The target is a bactofilin family protein from Enterobacteriaceae.

Target sequence: MFPKGRKNENASAITIISKSVSFIGDISSSEKIIIHGEINGNISANNGVVFIDKGGVVNGSVLCEKLILNGELHGECCCSVLDVYENGFLQGDVSYRELEIRNGGCITGVVNKITDEIQNNISELEKRRDKQKNET

Starting minibinder sequence: SRYPMFITWFLQKLIKAVEQGDQAALMRFLNMALKLLRNMLAELREEIKNNPEVKKLWRKGVQLLKVIYEIAGDSSKDKELAEFEAVAQ

This is the structural model for those sequences.
């Protein structure tokens, strides 16, 4: 029976993946995620911060508001703010709005600044769908 | 809001996967994009119903998934996508 009477009403959920953990699968959170271990899969923290600290390794995609990278990311990320620290290593595709790389940090791969336009891309897919339907 | 950025990113990845005929990448990004829309609905249900800009973005995201599932020939999400559309009615 849990003790009644104490609730931290301003607490955010914080997920901590300890150094000894090796996880296969996807993690979804609206809060902060701190990674000291290994993740093989995708991480979504849509409103939150993903912090891959020294020793942490992520193999897959990271989507978040802010990515703080002081460990390794192999794959891709999409974030509003990317902050790569001195031990940070990112290999793969990076999509961002704001980027800072500190002395010692490394990004190798494709680096793209994101725009907010969803203009004609859905129309292009609809053209491909319609072409598919019209093939005889 | 970060949802326009994420939806734009998924659109680009899905288009590329379709162009390359990469079925594994297509399904990977479809699954991620569907999860994104579930999260958006859980977080922003009232804004989807009542805010014209959020409603417009939601409809575009749902339309994206419907088109890609149709291209993939996969009808397994039709009920869920219809429910997503109904939220913005």
């Amino acid at each position: 029976m849990f003790p009644k009477g104490r609730k931290n009403e301003n607490a955010s959920a914080i997920t901590i993946i300890s150094k000894s953990v090796s996880f296969i699968g996807d993690i979804s959170s609206s809060e902060k995620i701190i990674i000291h271990g290994e993740i093989n899969g995708n991480i979504s923290a849509n409103n939150g911060v993903v912090f891959i600290d020294k020793g942490g390794v992520v193999n897959g995609s990271v989507l978040c508001e802010k990515l703080i990278l002081n460990g390794e990311l192999h794959g891709e990320c999409c974030c509003s703010v990317l902050d790569v620290y001195e031990n940070g290593f990112l290999q793969g595709d990076v999509s961002y709005r704001e980027l800072e790389i500190r002395n010692g940090g490394c990004i190798t791969g494709v680096v793209n600044k994101i725009t907010d336009e969803i203009q004609n891309n859905i129309s292009e897919l609809e053209k491909r769908r319609d072409k598919q339907k019209n093939e005889t | 809001s970060r949802y326009p950025m994420f939806i734009t990113w998924f659109l680009q990845k899905l288009i590329k996967a379709v162009e390359q005929g990469d079925q594994a990448a297509l399904m990977r990004f479809l699954n991620m994009a569907l999860k994104l829309l579930r999260n958006m609905l859980a977080e922003l249900r009232e804004e989807i119903k009542n805010n014209p800009e959020v409603k417009k973005l939601w409809r575009k995201g749902v339309q994206l998934l419907k088109v890609i599932y149709e291209i993939a020939g996969d009808s397994s999400k039709d009920k869920e996508l219809a429910e997503f559309e109904a939220v913005a009615q």

All structures and effects on binding described here are computed predictions, not laboratory measurements.

The first mutant combines p.Met5Trp and p.Leu11Phe in binder helix 1, and it scores below the starting design. Met5 originally rests against target Cys78, Cys79, Ser80, Arg97 and Ile114, and Leu11 against target Ile118, Asn121 and Ile122. The larger rings may not fit, but the mutant cannot be placed reliably on the target, and neither change can be blamed alone.

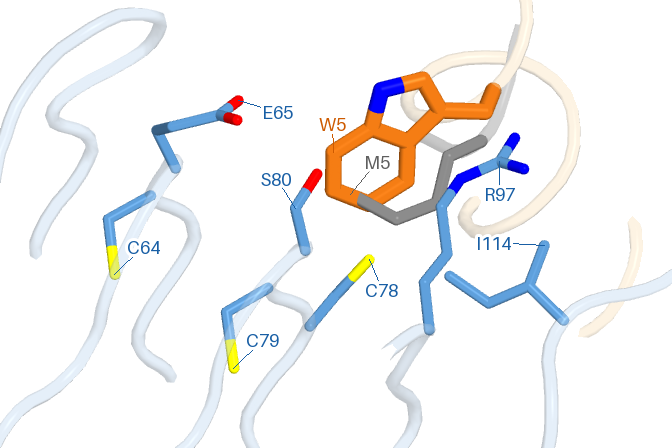
The p.Met5Trp change, with the old side chain gray, the new one orange and target residues, including Cys78, Arg97 and Ile114, blue. In every panel, a dashed line is a polar contact in that particular model; the text follows the consensus of the predictions, so the two can differ.

With p.Phe29Tyr in binder helix 2, the modelled interface improves. Phe29 only grazes target Glu76, whereas tyrosine lies against this strand residue and hydrogen-bonds to it. The added hydroxyl probably gives the carboxylate a partner that a plain ring cannot supply. This mutant becomes the current lead.

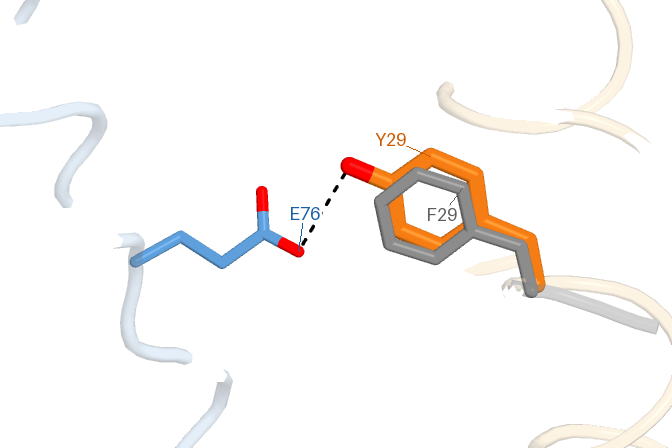
The p.Phe29Tyr change beside target Glu76.

The same substitution in helix 1, p.Phe10Tyr, is predicted to diminish binding. Both rings sit against target Leu63, and binder Val18 gains a backbone hydrogen bond to target Arg128. These contacts do not explain the decline, though a hydroxyl may be unwelcome beside a nonpolar leucine.

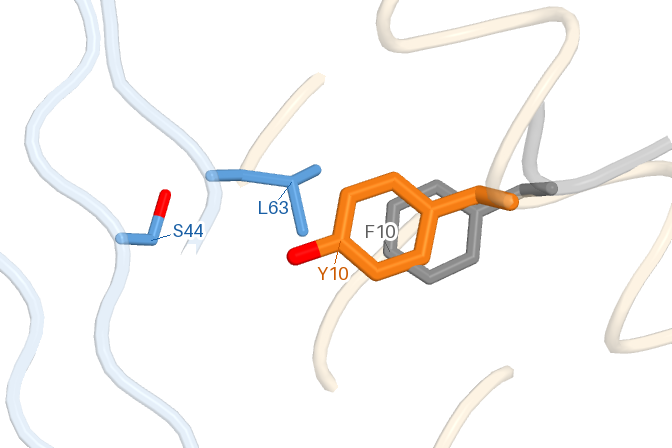
The p.Phe10Tyr change near target Ser44 and Leu63.

For p.Leu11Arg, predicted affinity is lower than for the current lead. Leu11 nestles against Asn121, Ile122 and Leu125 on the target helix, while arginine instead hydrogen-bonds to the backbone of target Gln119. That polar link seems a poor exchange for hydrophobic packing.

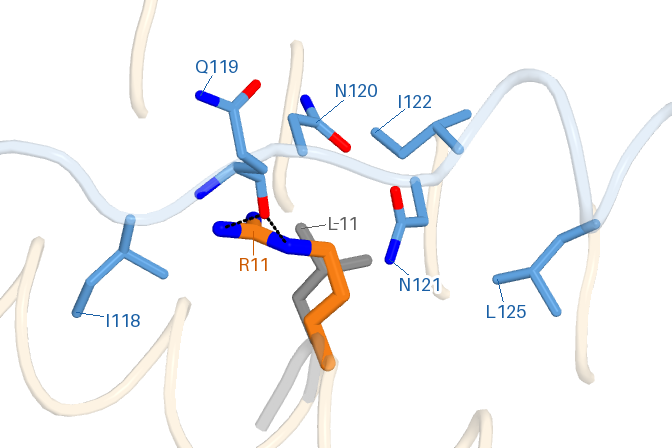
The p.Leu11Arg change with target Gln119, Asn121, Ile122 and Leu125.

Pairing p.Phe6Leu with p.Arg28Tyr gives a far poorer predicted binder. In the current lead, Phe6 of helix 1 contacts target Asn46, Leu63, Cys64 and Cys78, and Arg28 of helix 2 forms a salt bridge with target Glu76. Losing either the ring or the charge could be costly, but the mutant's placement is too uncertain to interpret.

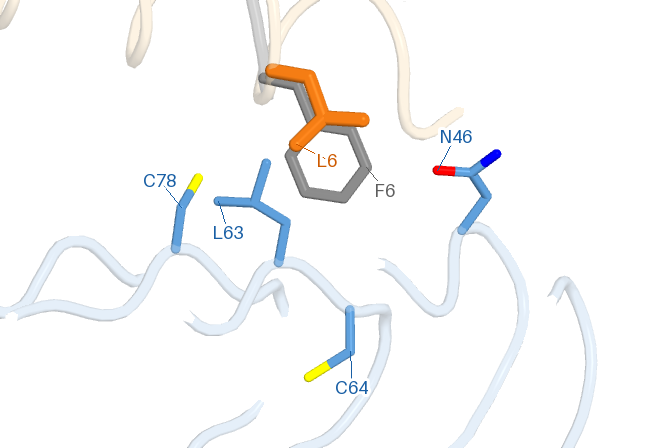
The p.Phe6Leu change among target Asn46, Leu63, Cys64 and Cys78.

Near the start of helix 1, p.Arg2Asn is predicted to boost binding greatly. Arg2 hydrogen-bonds to target Asn47 and lies against it and Glu65, both loop residues. Asn2 keeps the Glu65 contact and bonds to the backbone of target Asn46. A shorter, uncharged side chain may suit these loops, although the contacts hardly account for so large a gain. The change is carried forward.

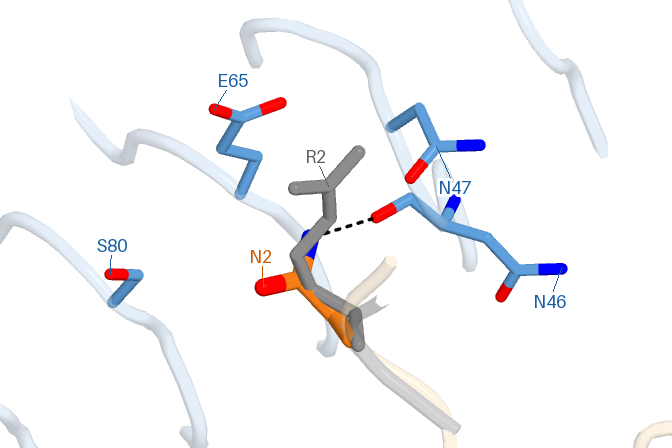
The p.Arg2Asn change beside target Asn46, Asn47 and Glu65.

The p.Tyr29Gln mutant scores far below the current lead. Tyrosine's packing and hydrogen bond with target Glu76 give way to a glancing contact. Binder Arg28 also loses its salt bridge to Glu76, and binder Glu43 its hydrogen bond to target Asn47, although binder Trp9 gains one to target Ser95. Taken with the phenylalanine variant, this suggests that position 29 benefits from a polar group held in place by a ring.

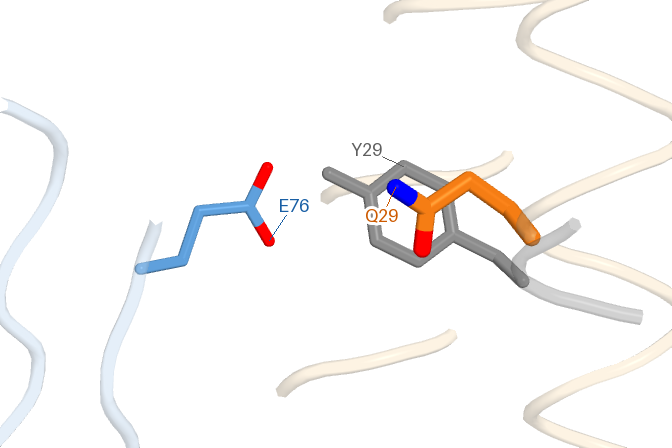
The p.Tyr29Gln change next to target Glu76.

When p.Lys13His and p.Leu44Ile are made together, the modelled interface deteriorates sharply. Lys13 in helix 1 forms salt bridges with target Glu76 and Asp93, whereas the shorter, mostly neutral histidine scarcely reaches Asp93. In helix 2, Leu44 only brushes target Phe2, Ile44 has no consistent partner, and neighbouring Glu43 loses its hydrogen bond to target Asn47. The lost charge pairing is a plausible cause, but the changes are not tested separately.

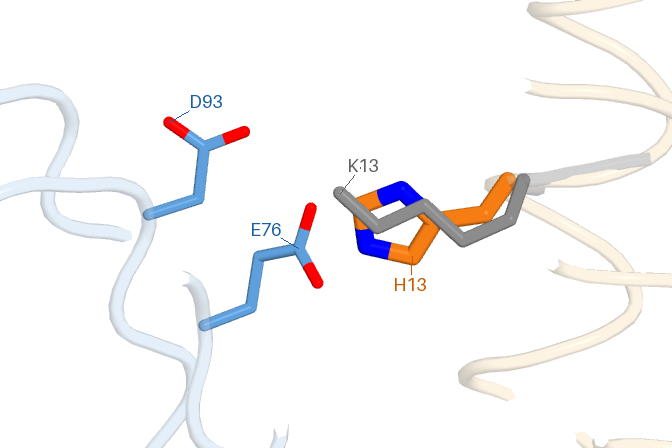
The p.Lys13His change with target Glu76 and Asp93.

Predicted affinity is lower with p.Lys35Asp in helix 2. Lys35 forms a salt bridge with Asp26 in a target loop, while aspartate makes no lasting contact with the target. Reversing the charge probably removes a useful attraction, which new packing between binder Ile15 and target Asn121 does not offset.

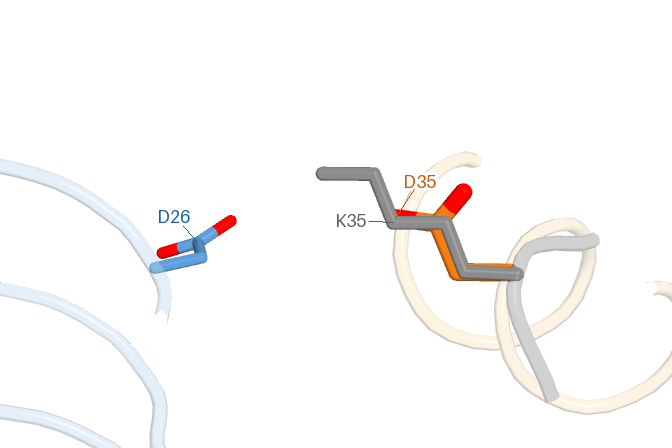
The p.Lys35Asp change near target Asp26.

The p.Phe6Gln mutant is a much poorer predicted binder. Glutamine only skims target Asn46, Leu63, Cys64 and Cys78, where phenylalanine fits closely, and binder Ile71 loses its packing against target Leu125. New contacts from binder Asn2 and Met5 do not compensate. This largely nonpolar patch appears to prefer a broad hydrophobic ring.

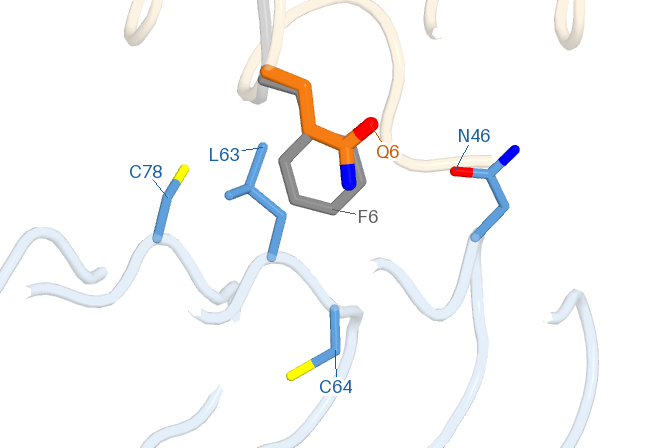
The p.Phe6Gln change amid target Asn46, Leu63, Cys64 and Cys78.

Also in helix 1, p.Tyr3His is predicted to diminish binding greatly. Tyr3 leans on target Asn46, and histidine replaces that packing with a hydrogen bond. Along the target helix, binder Leu11 and Ile15 gain contacts while Val18 loses its contact with target Arg128. The larger ring may cover the loop better, but the size of the loss remains unexplained.

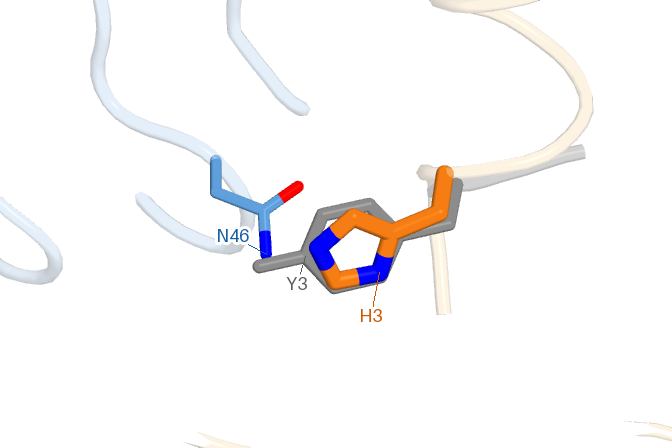
The p.Tyr3His change beside target Asn46.

A mutant carrying p.Glu19Asp in helix 1 and p.Ile68Gly in helix 3 scores above the current lead. Glu19 hardly meets target Arg128, but Asp19 forms a salt bridge with it. Gly68 gives up most of isoleucine's contact with target Leu125, and binder Gln63 leaves target Ile122. Binder Leu11 now packs against both of those residues, with Leu14 joining it at Leu125. The gain could reflect the salt bridge, the repacking or both, and the two changes are kept.

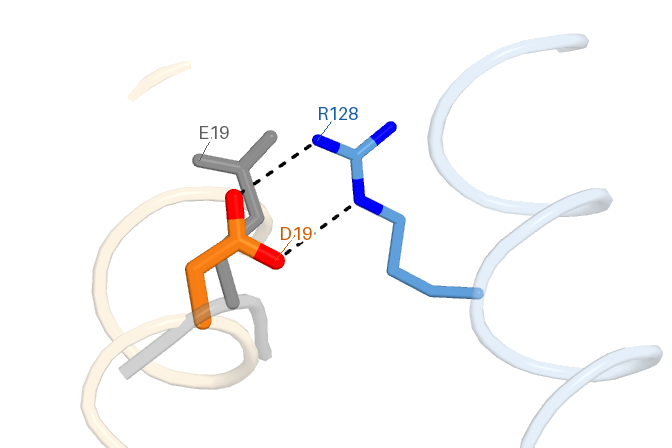
The p.Glu19Asp change with target Arg128.

The modelled interface improves with p.Lys60Gln in helix 3. Lys60 makes only marginal contact with target Ile122, whereas glutamine settles against Ile118 and Ile122 and hydrogen-bonds to target Gln119. A neutral amide is probably easier than a charge to accommodate beside these isoleucines. Binder Thr8 and Ile15 also gain packing, though Leu11 parts from target Leu125. This mutant is now the current lead.

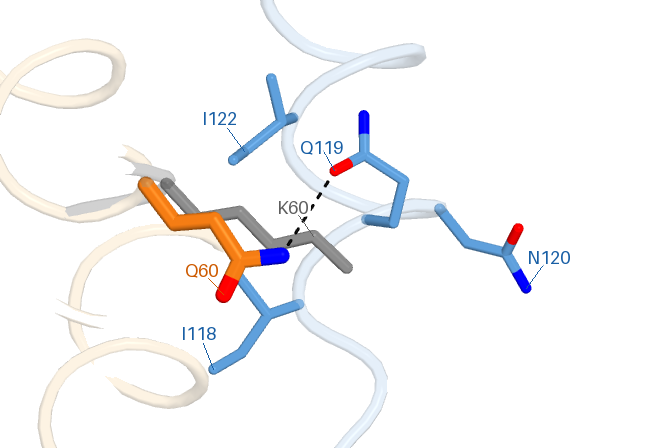
The p.Lys60Gln change near target Ile118, Gln119 and Ile122.

With p.Phe6Glu and p.Asp19Trp together, predicted affinity is far lower. Of phenylalanine's target partners, Glu6 retains only Leu63, and Trp19 forfeits the salt bridge to target Arg128 without finding a steady replacement. Hydrogen bonds at the binder's N terminus rearrange, and its Thr8 and Trp9 lose contact with target Ile114. The result fits a preference for phenylalanine at position 6, although either change could contribute.

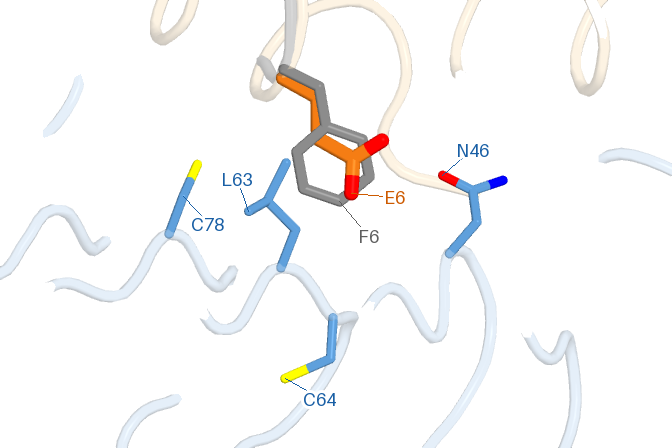
The p.Phe6Glu change with target Asn46, Leu63, Cys64 and Cys78.

Combining p.Asn2Ala and p.Gln63Arg leaves predicted binding essentially unchanged. Ala2 loses the hydrogen bond to the backbone of target Asn46. In helix 3, Arg63 turns a hydrogen bond with target Glu126 into a salt bridge but approaches the like charge of target Arg129, and binder Lys16 loses its bridge to target Asp93. These effects may cancel, or position 2 may depend more on compactness than on its hydrogen bond. Neither change is retained.

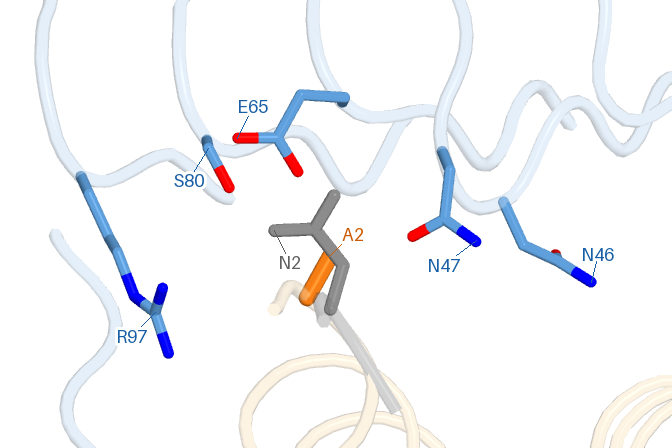
The p.Asn2Ala change near target Asn46, Glu65 and Ser80.

The p.Glu43Lys mutant scores about level with the current lead. Glu43 in helix 2 only brushes target Asn46 and Asn47 in this design, and lysine is just as loosely associated with target Ser30. Charge probably matters little at so peripheral a position, and glutamate stays.

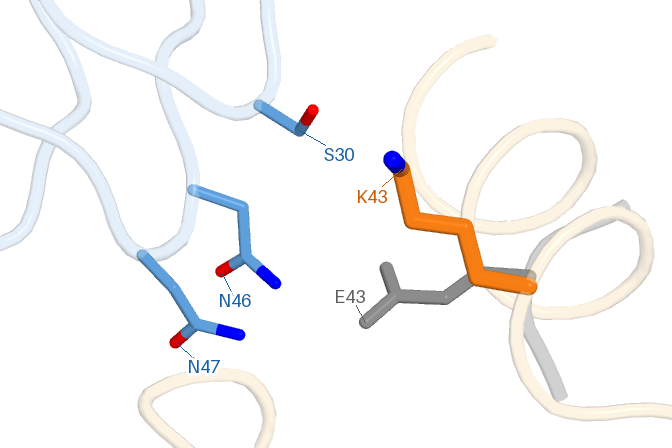
The p.Glu43Lys change with target Ser30, Asn46 and Asn47.

The best design of the series carries p.Arg2Asn, p.Glu19Asp, p.Phe29Tyr, p.Lys60Gln and p.Ile68Gly. It scores far above the starting design, and its interface is predicted with confidence.

Final sequence: SNYPMFITWFLQKLIKAVDQGDQAALMRYLNMALKLLRNMLAELREEIKNNPEVKKLWRQGVQLLKVGYEIAGDSSKDKELAEFEAVAQ

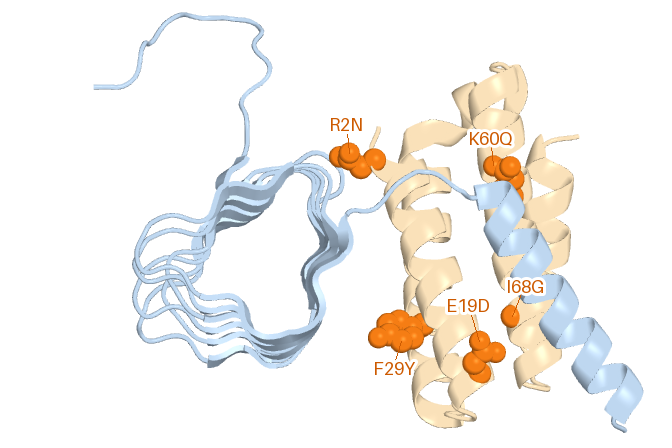
The whole final complex, with the target pale blue, the binder pale orange and side chains that differ from the start as orange spheres.

Against this target, the predictions favor a hydrophobic face on binder helix 1. Met5, Phe6, Trp9 and Phe10 cover the target strands around Leu63 and Cys78, with Tyr3 against target Asn46 and a compact, neutral residue at position 2. Binder Leu11, Leu14, Ile15, Val67 and Ile71 line the target helix, where Gln60 adds both packing and a hydrogen bond.

Around this core, the predictions favor complementary polar groups. Binder Lys13, Lys16, Arg28 and Lys35 face the target's acidic Asp26, Glu76 and Asp93, and binder Tyr29 offers its hydroxyl to Glu76. Binder Asp19 and Glu70 meet the target's basic Arg128, Arg129 and Lys133.

The single changes predicted to weaken binding, and so best avoided, are glutamine at binder position 6 or 29, histidine at 3, tyrosine at 10, arginine at 11 and aspartate at 35. Bulkier rings at 5 and 11 and loss of positive charge at 13 or 28 also look unfavorable, though that evidence comes only from paired changes.